# Reading a minibinder interface, mutation by mutation

We start with a 67-residue minibinder against a probable molybdenum cofactor guanylyltransferase from Nitrospirota.

Target: MNITSVILAGGENRRFPTLKGFIKIGDNTIIGKNLSLLMDIFDEVFISTNMPEKYFHFGVPLIGDVLPSKGPLSGIYSSLINSKNKCIFVLACDMPFIKKELVSFICKRHIEASKGMFQNHGATIPIYNRQPQPLFGIYCKSAISYFEDCILEGKTSMKRILSEINTHFISESDIMTVDYDGRSFVNINTIEDYEKAVTGSLIAAPSHQ

Starting binder: MEELLREFARGVTRTNFGKDPEKARKKVLELAEILLKSDDPELRKYVRKRLKSFLKRYEKFIKKRKK

Structure prediction before any mutation:
């Protein structure tokens, strides 16, 4: 697929004893599992990190911030600059249960939108829990100059940025047709979340329960 | 080594080589030379792959400036 995917591997100063991407669920780290998923879909896969010493063994390009580090936008910008493709698919490194079908669905909706009224749109972003999901979606090179200005001016609120780049939002009802229980949007934020994920109880809320 | 690797990774990520592109290229090559002496075969593999990609982009950048 002519989209570059990027794992955003920030957040090393968390309340966890380890980097979130190296948390194991079963036999696989979150980052290892997500890399495998992305490599099945995309012809180019990056890790966005300012700590390449932690990630070089994964064998994919490691993209550091080329502008001042001002939250996730700096990693998105730097990955866009380095992408061979017009657009990138980004995901956060703390999402252990991403469905491959949802990633493919978002890419399909992006391609359809690009052919219609959104020929120069800067992003394709799903809505979940009534909120845009800026770290699980598509960003395009058409927005690079705007992102650069935002980083240099320190105006890096992702919700505000999405309102300025002609974003195509995928409705929550459409998302739920592919991801009925919202499992792809589960994050590990606390040590309790980690413990539930390891024992399986974090995902023990099927749709009919 | 971590600081050198971070500096190398930042250098090879650049697509705008600033006011002095040859200085940027020399810095990346200097860092690569040091890092390629590492005993870690995975680190050397990473450095070679990224250096190759960087030099390809650098050549494209230089060709555009000459026109």
């Amino acid at each position: 697929m002519n989209i570059t995917s990027v794992i955003l591997a920030g957040g090393e100063n968390r309340r966890f004893p380890t980097l979130k991407g190296f948390i194991k669920i079963g036999d696989n780290t979150i980052i290892g599992k997500n890399l495998s998923l992305l490599m099945d879909i995309f012809d180019e896969v990056f890790i966005s990190t300012n700590m390449p010493e932690k990630y070089f063994h994964f064998g994919v390009p490691l993209i550091g911030d080329v502008l001042p580090s001002k939250g996730p936008l700096s990693g998105i910008y730097s990955s866009l600059i380095n992408s061979k493709n017009k657009c990138i698919f980004v995901l956060a490194c703390d999402m252990p249960f991403i469905k491959k079908e949802l990633v493919s669905f978002i890419c399909k909706r992006h391609i359809e939108a690009s052919k219609g009224m959104f020929q120069n749109h800067g992003a394709t972003i799903p809505i979940y829990n009534r909120q845009p999901q800026p770290l699980f979606g598509i960003y395009c090179k058409s927005a690079i100059s705007y992102f650069e200005d935002c980083i240099l001016e320190g105006k890096t609120s992702m919700k505000r940025i999405l309102s300025e780049i002609n974003t195509h939002f995928i409705s929550e009802s459409d998302i739920m047709t592919v991801d009925y229980d919202g499992r792809s949007f589960v994050n590990i934020n606390t040590i309790e979340d980690y413990e539930k994920a390891v024992t399986g109880s974090l995902i023990a809320a099927p749709s009919h329960q | 080594m971590e600081e050198l690797l971070r500096e190398f990774a930042r250098g090879v990520t650049r697509t705008n080589f600033g006011k002095d592109p040859e200085k940027a290229r020399k810095k990346v090559l200097e860092l690569a030379e040091i890092l390629l002496k590492s005993d870690d075969p995975e680190l050397r593999k990473y450095v070679r792959k990224r250096l190759k990609s960087f030099l390809k982009r650098y050549e494209k950048f230089i060709k555009k400036r000459k026109k």

The binder sits on helices 1 and 3. From helix 1, L5, R6 and A9 surround target P52, R6 forms a salt bridge with target E53, and T13 makes a backbone hydrogen bond to target N82. Loop residue D40 and helix 3 residues E42, L43 and Y46 gather around target F56.

All structures and binding changes here are computed, not measured. Each round mutates the baseline, meaning the best binder so far.

## Round 1: E42T/R57G

Q: Does E42T/R57G improve affinity for the target?

A: No, predicted affinity is about steady, and the baseline stays. On helix 3, T42 keeps glutamate's contact with target F56 and adds target H57, while G57 gives up a faint touch on target N82. Neither original side chain seems essential.

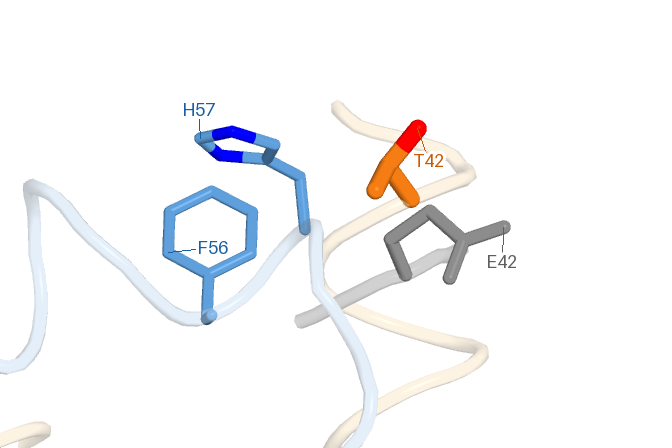
E42T beside target F56 and H57, with the old side chain gray, the new one orange and target residues blue. In every panel, a dashed line is a polar contact in that particular model; only those that persist from model to model count as bonds in the text.

## Round 2: R6I

Q: Should R6I be considered a gain-of-binding variant?

A: No, it loses much of its predicted binding and is dropped. R6 lies against target P52 and pairs with target E53. Isoleucine offers a greasy surface but no charge, and no reliable pose emerges, which suggests the salt bridge matters.

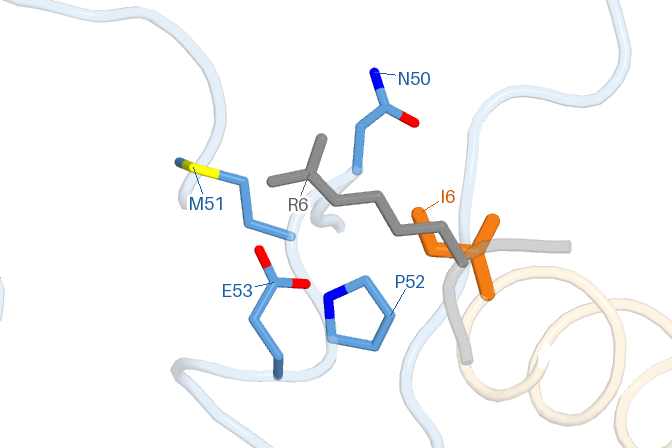
R6I with target N50, M51, P52 and E53.

## Round 3: T13W

Q: Does T13W reduce the binder's hold on the target?

A: Yes, the predicted hold is reduced, so we keep threonine. T13 fits against target V66 and bonds to target N82. With tryptophan the binder cannot be placed confidently, perhaps because the large ring crowds this close approach.

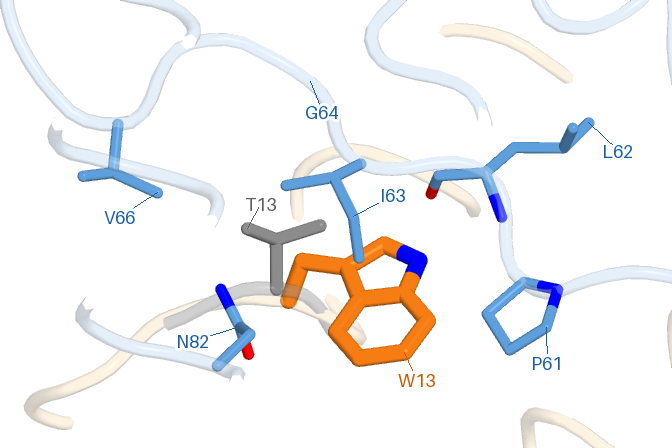
T13W among target P61 to G64, V66 and N82.

## Round 4: L43P

Q: Is L43P expected to enhance or reduce affinity?

A: It is expected to reduce it sharply, and the baseline stands. L43 rests on target F56, and with proline the pose becomes uncertain. Proline lacks a backbone NH, so it may distort helix 3 as well as remove leucine's hydrophobic contact.

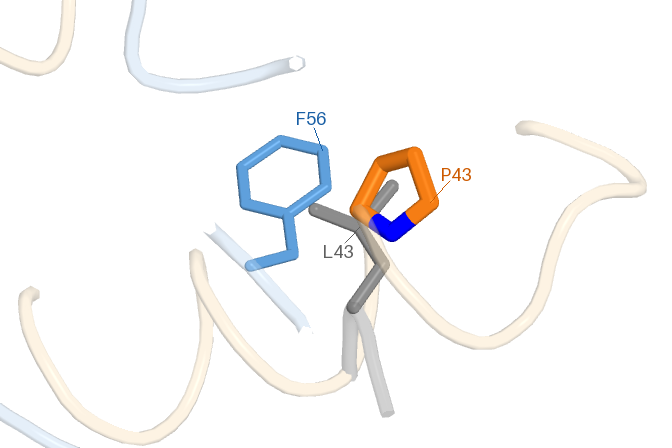
L43P next to target F56.

## Round 5: L5F/A9P

Q: In which direction does L5F/A9P move binding?

A: Steeply downward in the prediction, so both are discarded. L5 touches target P52, E53 and F56, and A9 touches P52. The variant has no dependable pose. Proline within helix 1 is a natural suspect, but phenylalanine's bulk could also contribute.

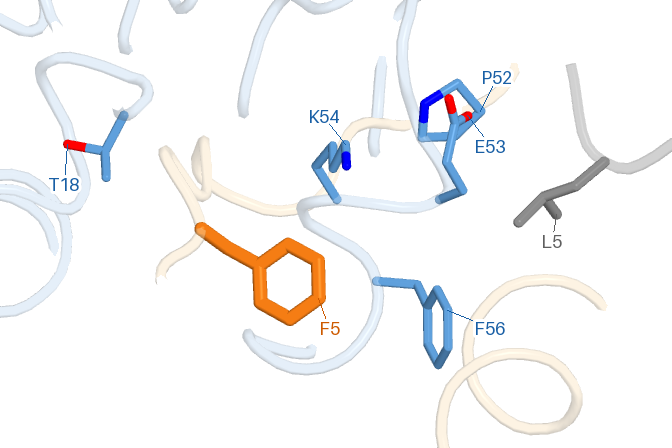
L5F laid onto the earlier design's pose, near target P52, E53, K54 and F56.

## Round 6: R6F/D40G

Q: Can you tell me whether R6F/D40G improves affinity?

A: No, predicted affinity drops heavily, and the baseline holds. Phenylalanine cannot replace arginine's salt bridge to target E53, and glycine removes the loop side chain beside target F56. The pose is again uncertain, and losing R6 could be enough to explain that.

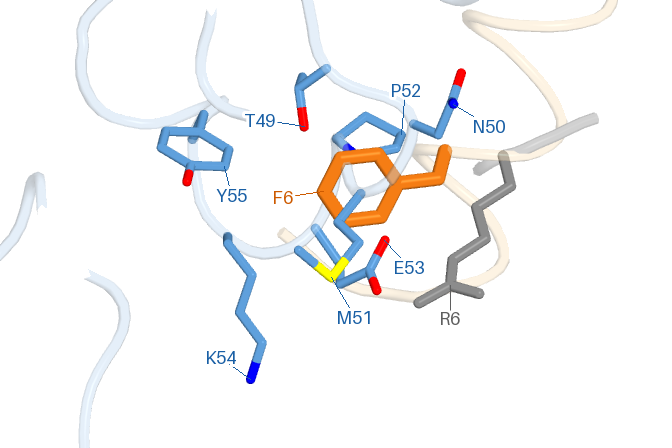
R6F laid onto the earlier design's pose, with target T49 to Y55.

## Round 7: R6E/R57K

Q: Does R6E/R57K count as a gain of binding?

A: No, it loses predicted binding and is set aside. Glutamate puts a negative charge where arginine paired with target E53, and no trustworthy pose results. R57K conserves charge at a marginal contact, so position 6 is the likelier cause.

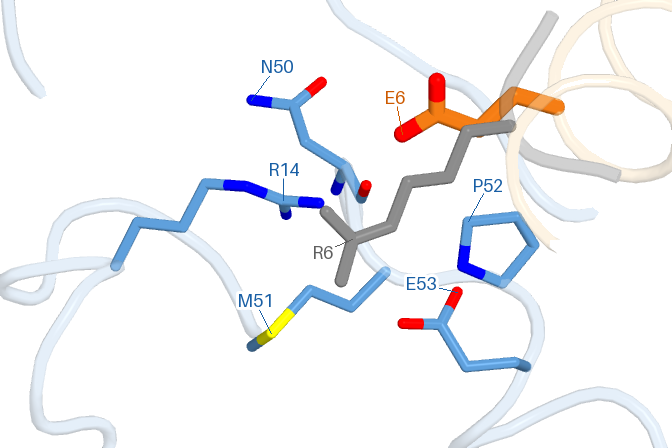
R6E with target R14, N50, M51, P52 and E53.

## Round 8: A9L/R57E

Q: Does A9L/R57E weaken the binder's hold?

A: No, the predicted hold becomes firmer, and this is our new baseline. Alanine reaches only target P52, whereas leucine extends to target L62, I63 and G64. E57 makes no lasting contact, and binder R50 leaves target P61. Filling space at position 9 plausibly helps, although the two mutations are not separated.

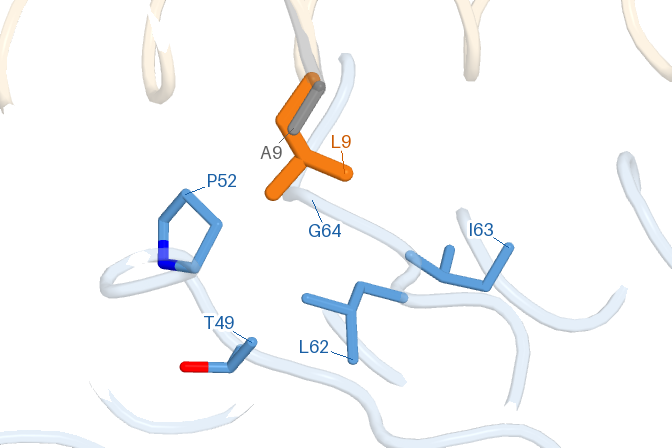
A9L with target T49, P52, L62, I63 and G64.

## Round 9: R6Y/V12A

Q: Should we expect R6Y/V12A to enhance or reduce affinity?

A: Expect a large reduction, so neither is kept. V12 has no consistent target contact to lose, but tyrosine removes the charge facing target E53. As with the earlier replacements of R6, the binder finds no convincing pose.

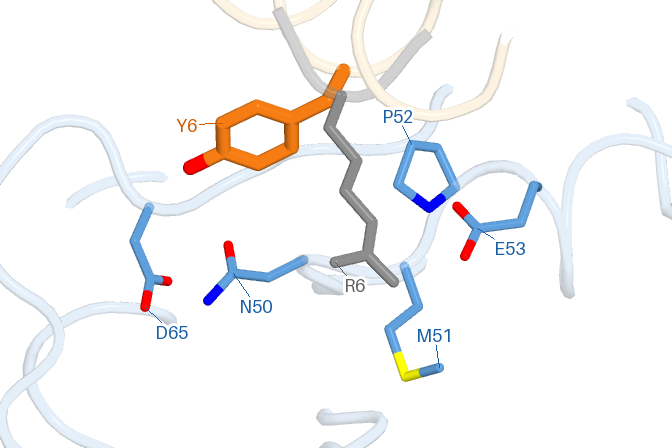
R6Y with target N50 to E53 and D65.

## Round 10: L9I/T13S

Q: Which way does binding go with L9I/T13S?

A: Upward: predicted binding improves, and the pair joins the baseline. I9 keeps target P52, L62 and I63 but releases G64. S13 trades threonine's contact with I63 for packing and a hydrogen bond at the G64 backbone, and retains the bond to target N82. Binder T15 and Y46 gain hydrogen bonds to the backbones of target I81 and L62, respectively. Together, the mutations may let the binder settle closer.

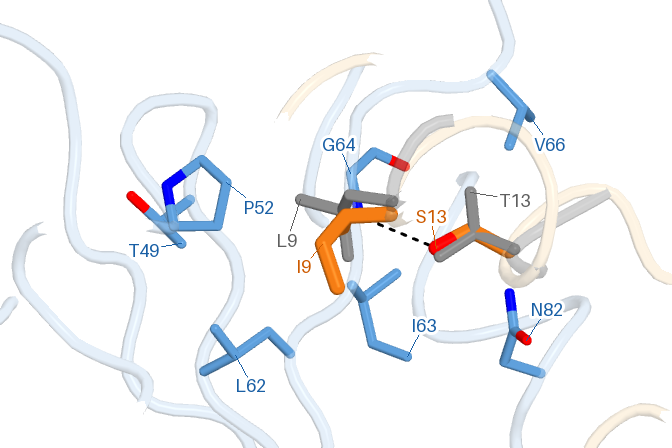
T13S and L9I with target T49, P52, L62 to G64, V66 and N82.

## Round 11: T15R/R50M

Q: Would T15R/R50M improve affinity?

A: No, predicted affinity drops, and we leave both behind. In the loop, R15 still touches target I81 but swaps threonine's bond to that backbone for one to target N82. M50 rests on target P61, which arginine only grazes. Binder D40 and K49 gain contacts, while S13 stops packing against target G64. The contacts alone do not explain the net loss.

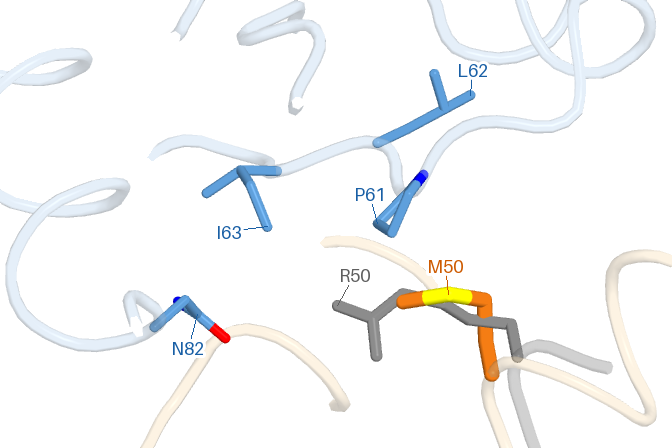
R50M with target P61, L62, I63 and N82.

## Round 12: I9N

Q: Is I9N a gain-of-binding variant?

A: Yes, it gains predicted binding and becomes the baseline. Asparagine keeps isoleucine's contacts with target P52 and L62, gives up I63, and hydrogen-bonds to the L62 backbone. Binder D40 and E42 return to target F56, and R50 to target P61. An exposed backbone offers polar partners that a hydrocarbon cannot satisfy, which probably explains the advantage of an amide.

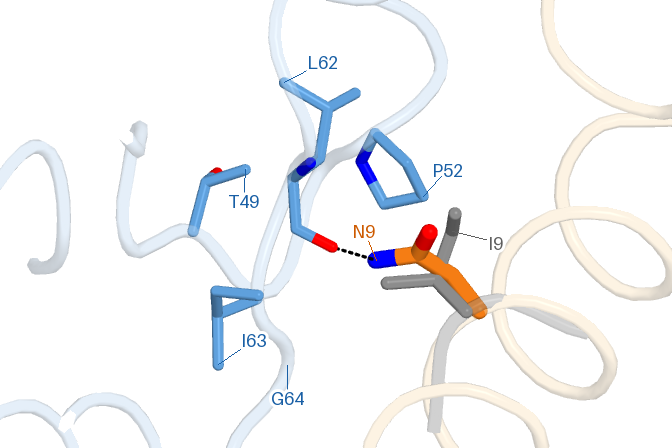
I9N with target T49, P52, L62, I63 and G64.

## Round 13: V12Q

Q: Does V12Q loosen the hold on the target?

A: Yes, the predicted hold is greatly reduced, so valine stays. V12 only brushes target N82, and glutamine only brushes V66 and N82. The neighbors change more: binder N9 leaves target L62 to bond with the backbone of target T49, and S13 loses its bond to target G64. The longer, polar side chain apparently shifts how helix 1 sits.

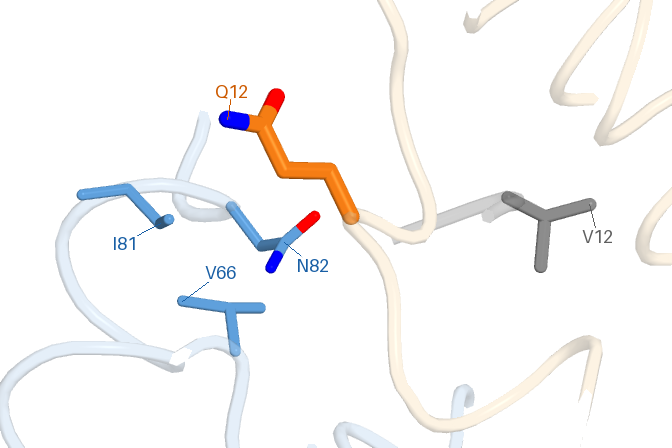
V12Q with target V66, I81 and N82, the old binder laid onto the new pose.

## Round 14: N9F/D40Y

Q: Is N9F/D40Y expected to enhance or reduce affinity?

A: It is expected to reduce it greatly, and the baseline remains. F9 covers target P52 and L62 through G64 but forfeits asparagine's hydrogen bond, while Y40 loses aspartate's contact with target F56. Binder S13 loses its bonds to target G64 and N82, and binder R14 its bond to the backbone of target V66. The ring at position 9 may prop the helix away.

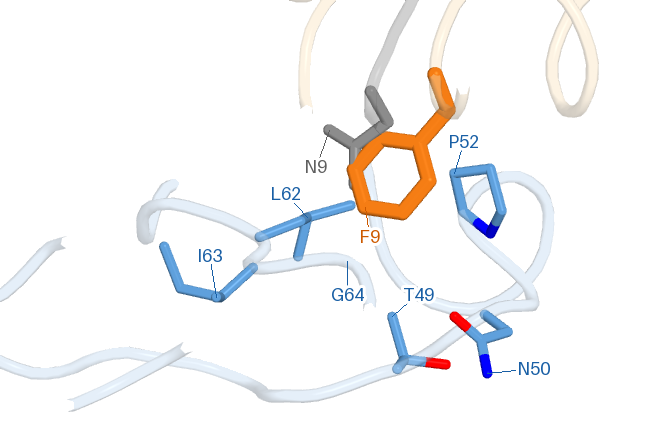
N9F with target T49, N50, P52 and L62 to G64.

## Round 15: E42L

Q: In which direction does E42L change binding?

A: There is essentially no predicted change, so we keep glutamate. Leucine lies against target F56 just as glutamate does. Extra hydrophobicity brings no evident benefit, consistent with the tolerance seen in round 1.

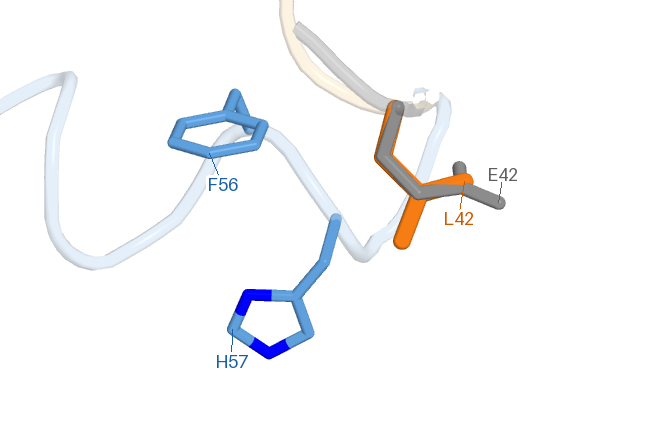
E42L beside target F56 and H57.

## Round 16: N9F/L43A

Q: Does N9F/L43A improve affinity?

A: No, predicted affinity drops steeply, and the baseline is unchanged. A43 still touches target F56, as leucine does. F9 again spreads over the target loop, and positions 9, 13 and 14 lose the same hydrogen bonds as in round 14. That repetition points to phenylalanine, though it is never tested alone.

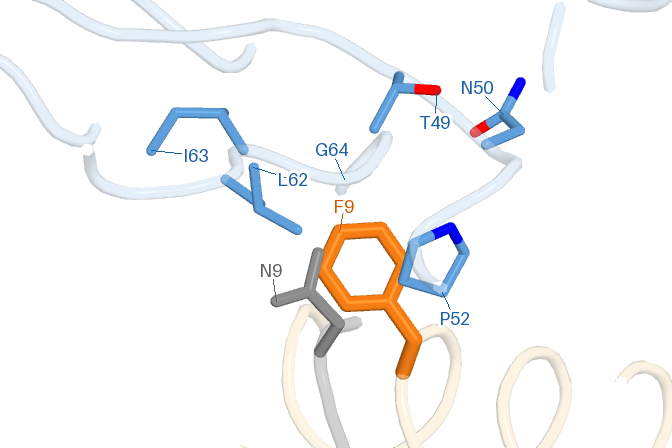
N9F among target T49, N50, P52, L62, I63 and G64.

## Round 17: R6I/Y46L

Q: Should we call R6I/Y46L a gain-of-binding variant?

A: No, the predicted loss is large, and both are dropped. Y46 lies against target F56 and L62 and bonds to the L62 backbone, which leucine's side chain cannot do. No reliable pose remains. But R6I alone, removing the bridge to target E53, is already very damaging in round 2, so we cannot judge Y46L separately.

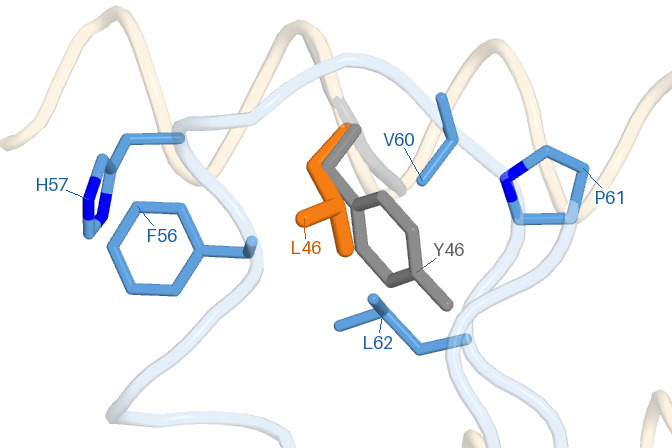
Y46L laid onto the earlier design's pose, with target F56, H57 and V60 to L62.

## What this target wants

The best design comes from round 12 and carries A9N/T13S/R57E. It is predicted to bind far better than the start, with a confidently modelled interface.

Final binder: MEELLREFNRGVSRTNFGKDPEKARKKVLELAEILLKSDDPELRKYVRKRLKSFLKEYEKFIKKRKK

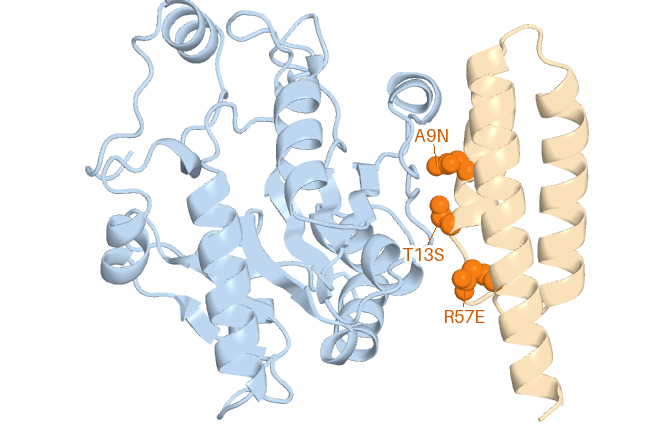
The final complex, with the target pale blue, the binder pale orange and side chains that differ from the start as orange spheres.

The predictions favor arginine at binder position 6, lying on target P52 and pairing with target E53. Every variant that replaces it fares worse.

They also favor compact polar residues facing the target's loop backbone: asparagine at 9 for target L62, and serine at 13 for target G64 and N82. Binder R14 and T15 extend this network to target V66 and I81, while Y46 and R50 also bond to L62.

Around target F56, binder L43 and Y46 supply hydrophobic and aromatic packing, though their individual worth is uncertain. Positions 42 and 57 appear tolerant.

The predictions argue against proline in the contacting helices, large rings at 9 or 13, and glutamine in place of V12. Here, added bulk appears to be a poor trade whenever it costs hydrogen bonds to the target's backbone.